Nanobody substitutions against a bacterial DUF7660 domain-containing protein

The target is a bacterial DUF7660 domain-containing protein.

Target sequence: MTIYMERKEINTKNDFQKFMEEIIFDFKNNKSSWENNNLKLFLEATLEYYRDIDGFYNNMNIKIDSEIPTWQLFADIITGAKYYE

Starting nanobody sequence: EVQLVESGGGLVQPGGSLRLSCAASDYPVSRLFIGWYRQAPGKGREFVAAILTSGSLLYADSVKGRFTISRDNSKNTVYLQMNSLRAEDTAVYYCAAIDISNIDYDYWGQGTQVTVSS

Folding the sequences together gives this model.
Amino acid sequence: MTIYMERKEINTKNDFQKFMEEIIFDFKNNKSSWENNNLKLFLEATLEYYRDIDGFYNNMNIKIDSEIPTWQLFADIITGAKYYE
Amino acid sequence: EVQLVESGGGLVQPGGSLRLSCAASDYPVSRLFIGWYRQAPGKGREFVAAILTSGSLLYADSVKGRFTISRDNSKNTVYLQMNSLRAEDTAVYYCAAIDISNIDYDYWGQGTQVTVSS
């Protein structure tokens, strides 16, 4: 079962803590669903997804400026790093 | 070392309710991820519900809307309220704890039997 496949609004420090706890739980319980399941792969995917994230935001009609650090941007990068190749 | 004891299992008719308890000893439940898992005969163990240290609640799709997980820090206990029970909910229910500082480690109770039958 995948705990976090759908995007959620992450607007506060507390929202981000909840997000991080849920993604840690998903990693523990659903590790086989993670394409990037070790530190090297995850860090590489974090960079690659971030580089492409404006394209994803435009395609999904999401109005986020990747030049402005926000809790949502951080969460979206981490979510993408789970599976981005 | 965290020790977990489940209780509250039993025989119940379809549509009935049951409340499971997971009592922890020597470590506060507020500092653990606590989950409920279940295993029916001949099947693998499956996730049911979890309460995270932040208070986030997670549910398997098969139980969402019917089961409610909660935590009472004063009793160091996590509960699973199971409503609208169905025959397919029949299983041994286990609680498990994950210490976030060492996620390779998990702690398991011995399980409590839930049987939904007329």
């Amino acid at each position: 079962m995948t705990i976090y496949m759908e995007r959620k609004e992450i607007n506060t420090k507390n929202d981000f803590q909840k997000f991080m706890e849920e993604i840690i739980f998903d990693f523990k319980n659903n590790k086989s669903s993670w394409e990037n399941n070790n530190l090297k792969l995850f860090l590489e995917a974090t960079l690659e997804y971030y580089r492409d994230i404006d394209g994803f935001y435009n395609n999904m009609n999401i109005k986020i400026d990747s030049e402005i650090p926000t809790w949502q941007l951080f969460a979206d990068i981490i979510t993408g790093a789970k599976y981005y190749e | 070392e965290v020790q977990l004891v489940e209780s509250g299992g039993g025989l119940v008719q379809p549509g009935g309710s049951l409340r499971l308890s997971c009592a922890a000893s020597d470590y506060p439940v507020s500092r653990l991820f606590i989950g409920w898992y279940r295993q029916a005969p001949g099947k693998g163990r499956e996730f049911v519900a979890a309460i995270l240290t932040s208070g986030s609640l997670l549910y398997a799709d098969s139980v969402k809307g019917r089961f409610t997980i909660s935590r009472d820090n004063s009793k160091n206990t996590v509960y699973l309220q199971m409503n609208s029970l169905r025959a397919e909910d029949t299983a041994v229910y286990y609680c498990a704890a994950i210490d976030i500082s060492n996620i390779d480690y998990d702690y398991w109770g011995q399980g409590t039997q839930v049987t939904v039958s007329s």

All structures and outcomes here are computed predictions about the interface, not measurements.

1. The first variant makes the binder substitutions F33L, S56T and Y105F. F33 in CDR1 rests against target E21 and F25, S56 in CDR2 hydrogen-bonds to target E22, and Y105 in CDR3 grazes target K28. Predicted affinity is severely compromised. No reliable binding pose emerges, so the cause is uncertain, though leucine may cover the target helix less well than an aromatic ring.

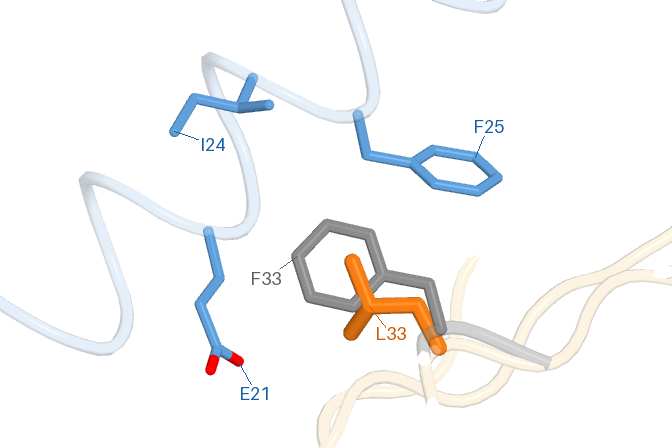
F33L beside target E21, I24 and F25, with the old side chain gray, the new one orange and target residues blue. Throughout, dashed lines are the polar contacts of just the one model drawn; the discussion ignores those that don't recur across predictions.

2. F33H and S56A replace the same ring over target E21 and F25 and the hydroxyl bonded to target E22. As modeled, they appear to impair binding greatly. The binder has no dependable placement, perhaps because histidine is smaller and more polar than phenylalanine and alanine cannot supply the side-chain hydrogen bond.

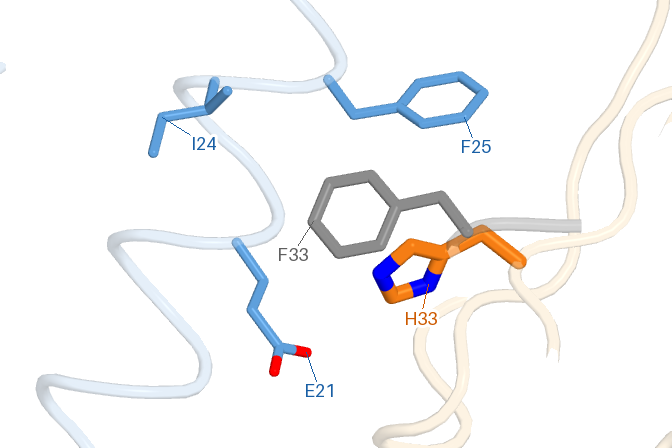
F33H beside target E21, I24 and F25.

3. S56E changes the serine bonded to target E22, and Y59D changes a CDR2 residue with no lasting target contact. Grafting them onto the starting design loosens its predicted grip. The new contacts are uncertain, but a carboxylate next to target E22 would probably be repelled.

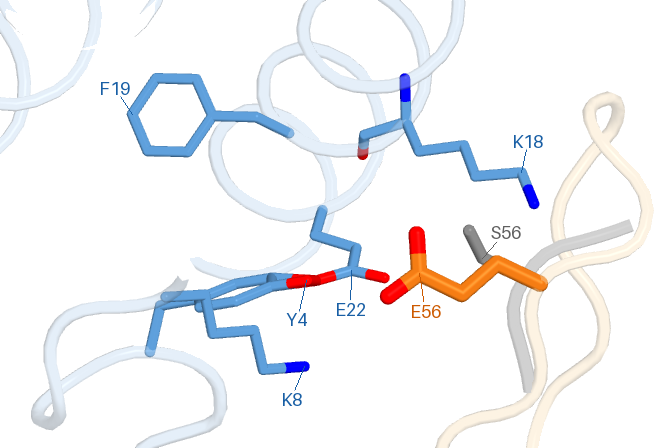
S56E laid onto the earlier design's pose, near target K18, F19 and E22.

4. S54L and S56N replace two CDR2 serines. S54 touches target K18 and hydrogen-bonds to target E21, while S56 bonds to target E22. With this variant, interaction with the target is predicted to be strongly favored. L54 gives up the side-chain hydrogen bond, keeps a backbone one, and lies against target Q17, K18 and E21. N56 retains a bond to target E22 and also reaches target K18, bonding to its backbone. Leucine likely covers the nonpolar stems of these polar residues while the amide bridges two helical turns. Both substitutions carry forward in the best design so far.

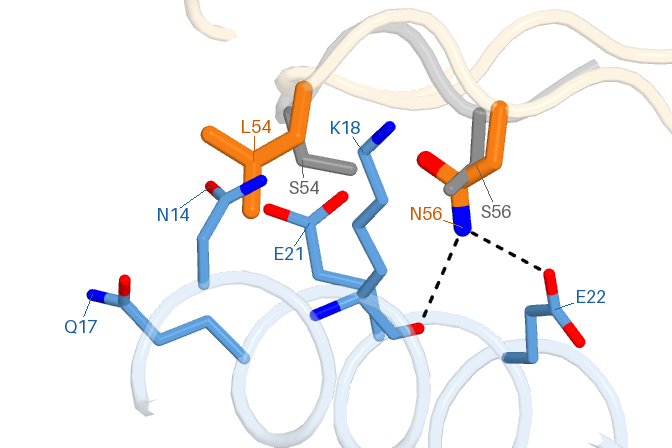
S54L and S56N beside target Q17, K18, E21 and E22.

5. F33W, I98T and Y105N come together. F33 now covers target E21, I24 and F25, I98 in CDR3 meets target F25 and K28, and Y105 has no persistent contact. Predicted binding is on par with that of the best design so far. W33 adds a hydrogen bond to target E21, whereas the smaller T98 leaves target F25 and only skims K28, so gain and loss may cancel. The variant is not kept.

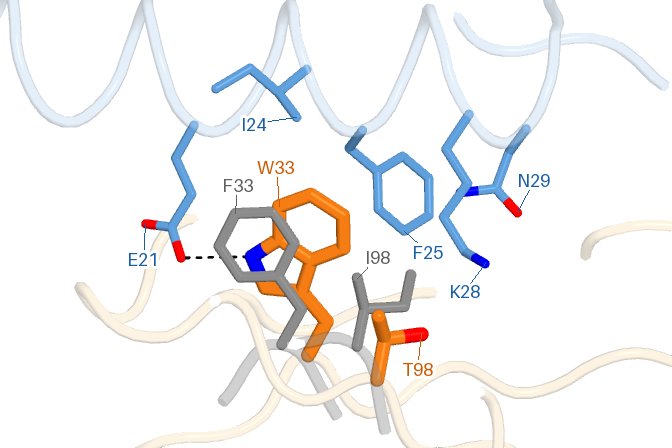
F33W and I98T beside target E21, I24, F25 and K28.

6. This variant carries T53V, L54F and D104P. T53 hydrogen-bonds to target E21 through both backbone and side chain, L54 covers target Q17, K18 and E21, and D104 brushes target K28. Computed affinity is heavily compromised, and no credible pose results. Valine lacks the hydroxyl that holds the target carboxylate, but the bulkier ring or a proline constraining CDR3 could also be responsible.

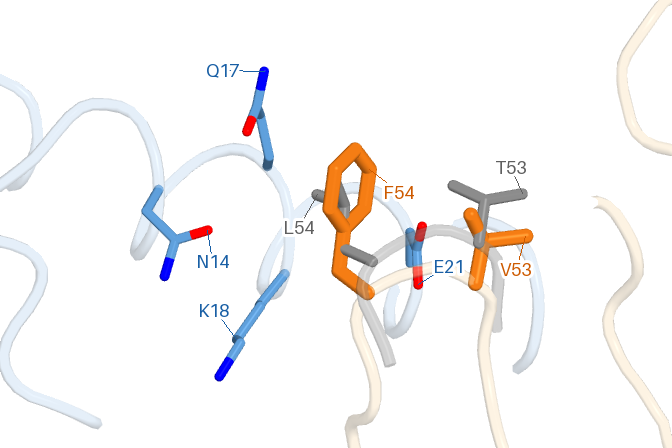
L54F and T53V beside target Q17, K18 and E21.

7. L52Y, N56H and I98L alter the binder's contacts with target E21, E22 and F25 (from L52), K18 and E22 (from N56), and F25 and K28 (from I98). The modeled combination appears to impair binding severely. Its position on the target is unresolved. Larger rings in CDR2 may crowd the helix, although no substitution is tested alone.

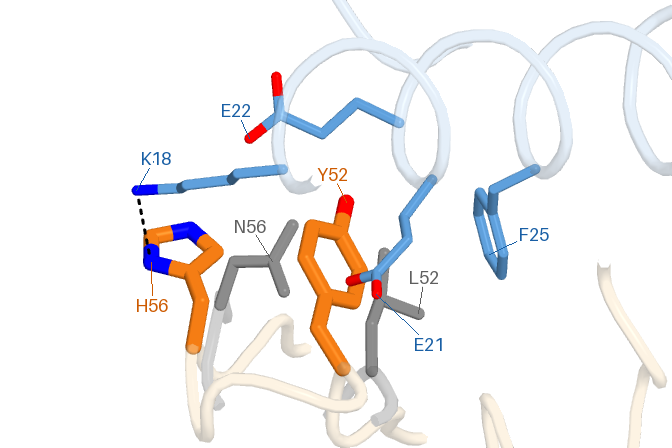
L52Y and N56H beside target K18, E21, E22 and F25.

8. Next are T53K, N56T and I103N. T53 bonds to target E21 and N56 to target K18 and E22, while I103 in CDR3 touches target I24 and bonds through its backbone to target K28. Adding these to the best design so far greatly loosens its predicted grip, leaving no trustworthy pose. Lysine may be too long despite its complementary charge, threonine too short to bridge, and asparagine too polar for target I24.

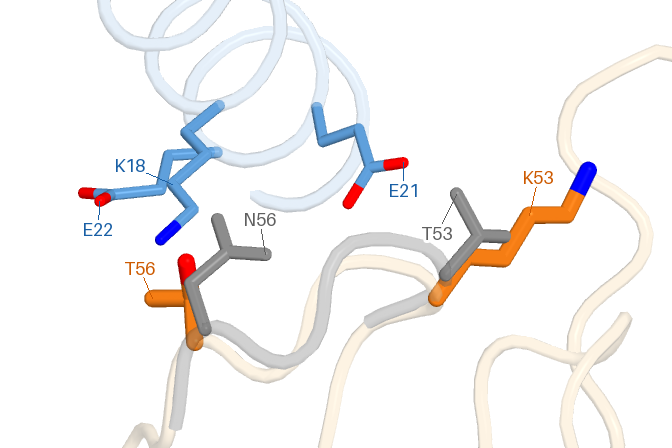
N56T and T53K beside target K18, E21 and E22.

9. I98T shrinks the side chain against target F25 and K28, and N102D changes one with no regular target partner. Interaction is expected to be essentially unaffected. T98 still meets target K28 but not F25, and D102 stays out of contact, suggesting that position 98 need not reach target F25. Neither substitution is kept.

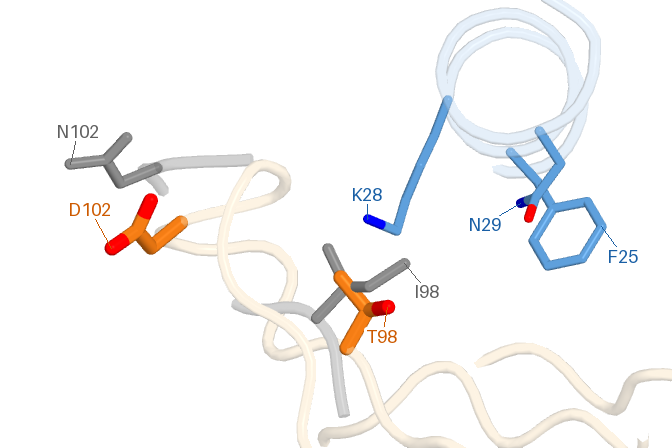
I98T and N102D with target F25, K28 and N29.

10. F33W and I98T return without Y105N, replacing the ring on target E21, I24 and F25 and the isoleucine on target F25 and K28. Modeled binding is about level with that of the best design so far. W33 again bonds to target E21, while T98 hardly reaches target K28. The resemblance to variant 5 suggests that Y105N matters little there. The pair is not retained.

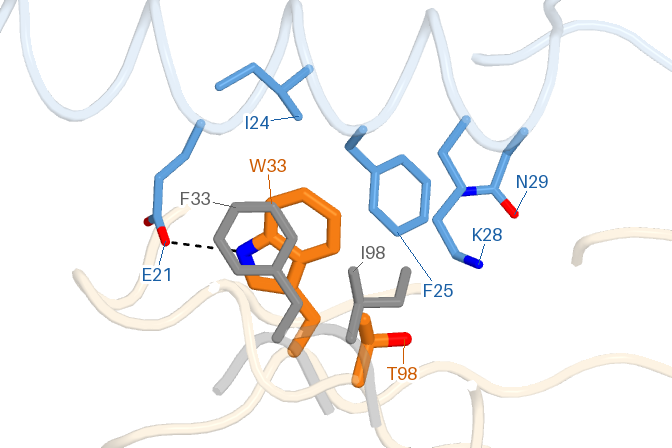
F33W and I98T beside target E21, I24, F25 and K28.

11. A50I and L58Y enlarge two CDR2 residues that touch target F25, with L58 also meeting target E22. Predicted affinity falls sharply. No convincing complex forms, plausibly because the space around target F25 cannot take the added bulk.

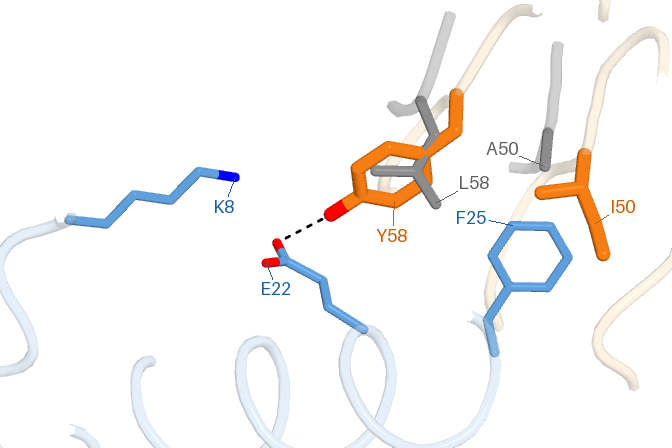
L58Y and A50I beside target K8, E22 and F25.

12. D104Y replaces an aspartate that grazes target K28, and D106E lengthens the one forming a salt bridge with it. In the model, the pair appears to impair binding. E106 keeps the salt bridge and Y104 remains marginal, but I98 loses target F25 and I103 loses target I24. A shift in CDR3 may therefore be costing nonpolar contact.

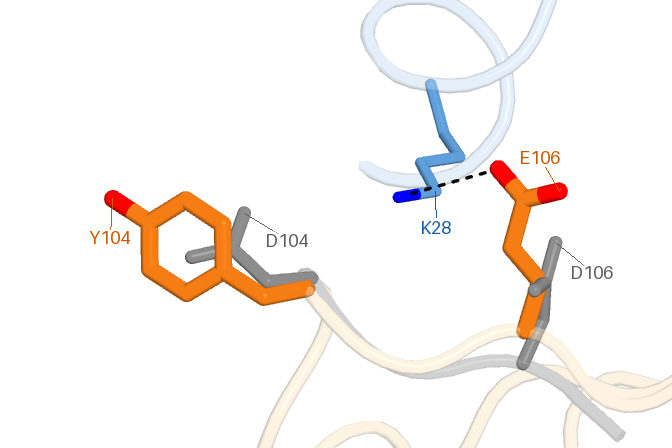
D106E and D104Y beside target K28.

13. L52W enlarges the leucine on target E21, E22 and F25, and L54I reshapes the one on target Q17, K18 and E21. Grafting both onto the best design so far loosens its computed grip drastically. The pose is indeterminate. As with tyrosine in variant 7, a large ring may not fit at position 52, though isoleucine's branching could contribute.

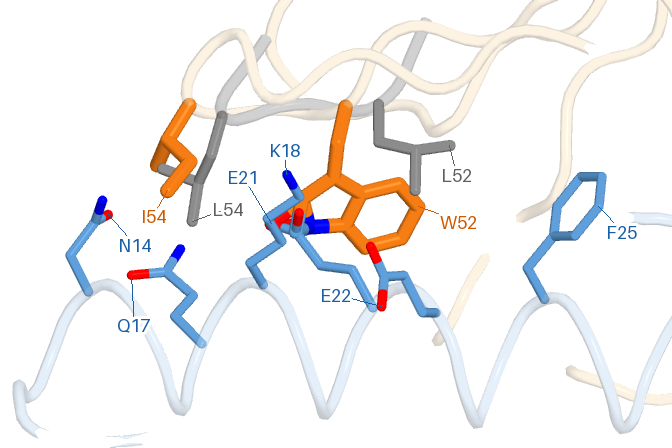
L54I and L52W beside target Q17, K18, E21, E22 and F25.

14. F33W is combined with L57E and Y105N. F33 covers target E21, I24 and F25, while neither L57 nor Y105 contacts the target consistently. With this variant, interaction is predicted to be favored. W33 preserves that coverage and hydrogen-bonds to target E21. T53 gains contact with target E21 as L54 loses it, and I98 leaves target F25. E57 and N105 make no lasting contact. The indole's bond may help, but it brings no net gain alongside I98T in variants 5 and 10, so the contacts do not fully explain the result. All three substitutions carry forward.

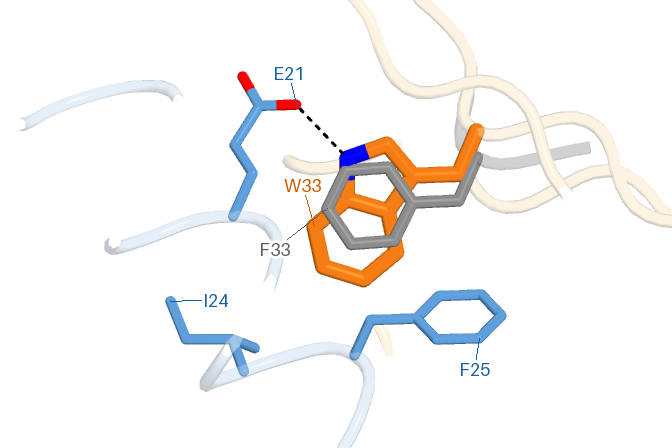
F33W beside target E21, I24 and F25.

15. R31A in CDR1 and N102D in CDR3 change residues without stable target contacts. Expected binding is comparable to that of the best design so far. Neither replacement engages the target, which probably explains why the charge changes are tolerated. They are not kept.

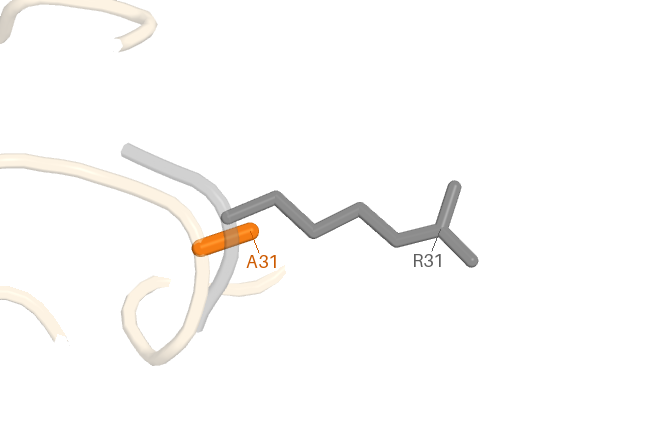
R31A, with no target residue close enough to be drawn.

16. L54A trims the leucine on target Q17 and K18, N56S shortens the bridge between target K18 and E22, and E57L reverts a residue outside the interface. Predicted affinity is compromised. A54 still touches target Q17 and K18 and regains a backbone bond to target E21, but S56 reaches only target E22, and T53 loses some contact with target E21. This fits a benefit from the L54 and N56 pair, though position 57 may also matter. The variant is dropped.

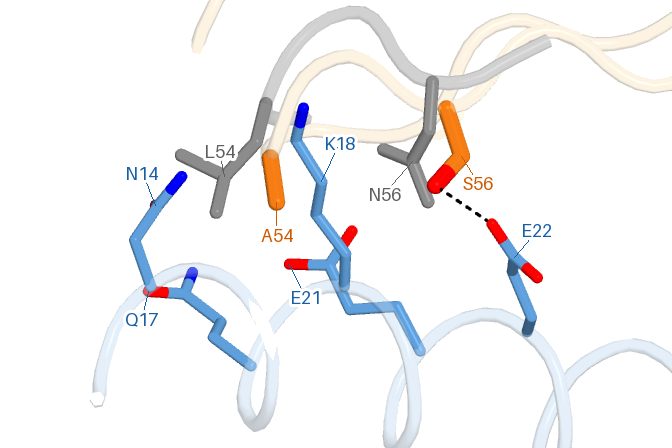
L54A and N56S beside target Q17, K18, E21 and E22.

The best design overall is variant 14, carrying F33W, S54L, S56N, L57E and Y105N. It is predicted to bind far better than the starting design, with moderate confidence in its interface.

Final sequence: EVQLVESGGGLVQPGGSLRLSCAASDYPVSRLWIGWYRQAPGKGREFVAAILTLGNELYADSVKGRFTISRDNSKNTVYLQMNSLRAEDTAVYYCAAIDISNIDNDYWGQGTQVTVSS

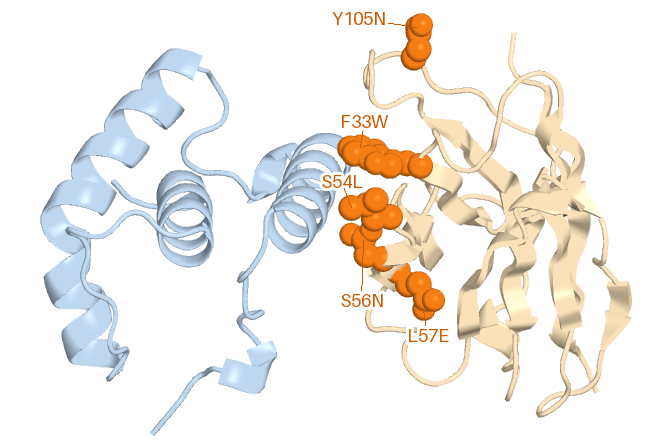
The final complex, with the target pale blue, the binder pale orange and side chains that differ from the start as orange spheres.

The predictions favor a binder that surrounds target F25 with closely fitting nonpolar side chains (W33, F47, A50, L52 and L58) and supplies partners for the polar helix surface around it. Binder position 33 suits phenylalanine or tryptophan, and 53 a small hydrogen-bond donor for target E21. The clearest gain comes from pairing leucine at 54, over target Q17 and K18, with asparagine at 56, bridging target K18 and E22. Farther along, binder D106 and the I103 backbone hold target K28, and framework Y37 bonds to target N29.

Binder positions 31, 57, 102 and 105 appear tolerant, and 98 accepts threonine. The predictions disfavor variants with smaller side chains at 33, extra bulk at 50, 52 or 58, no hydroxyl at 53, an acid at 56, or combined changes at 104 and 106, although each of these cautions rests on substitutions made together.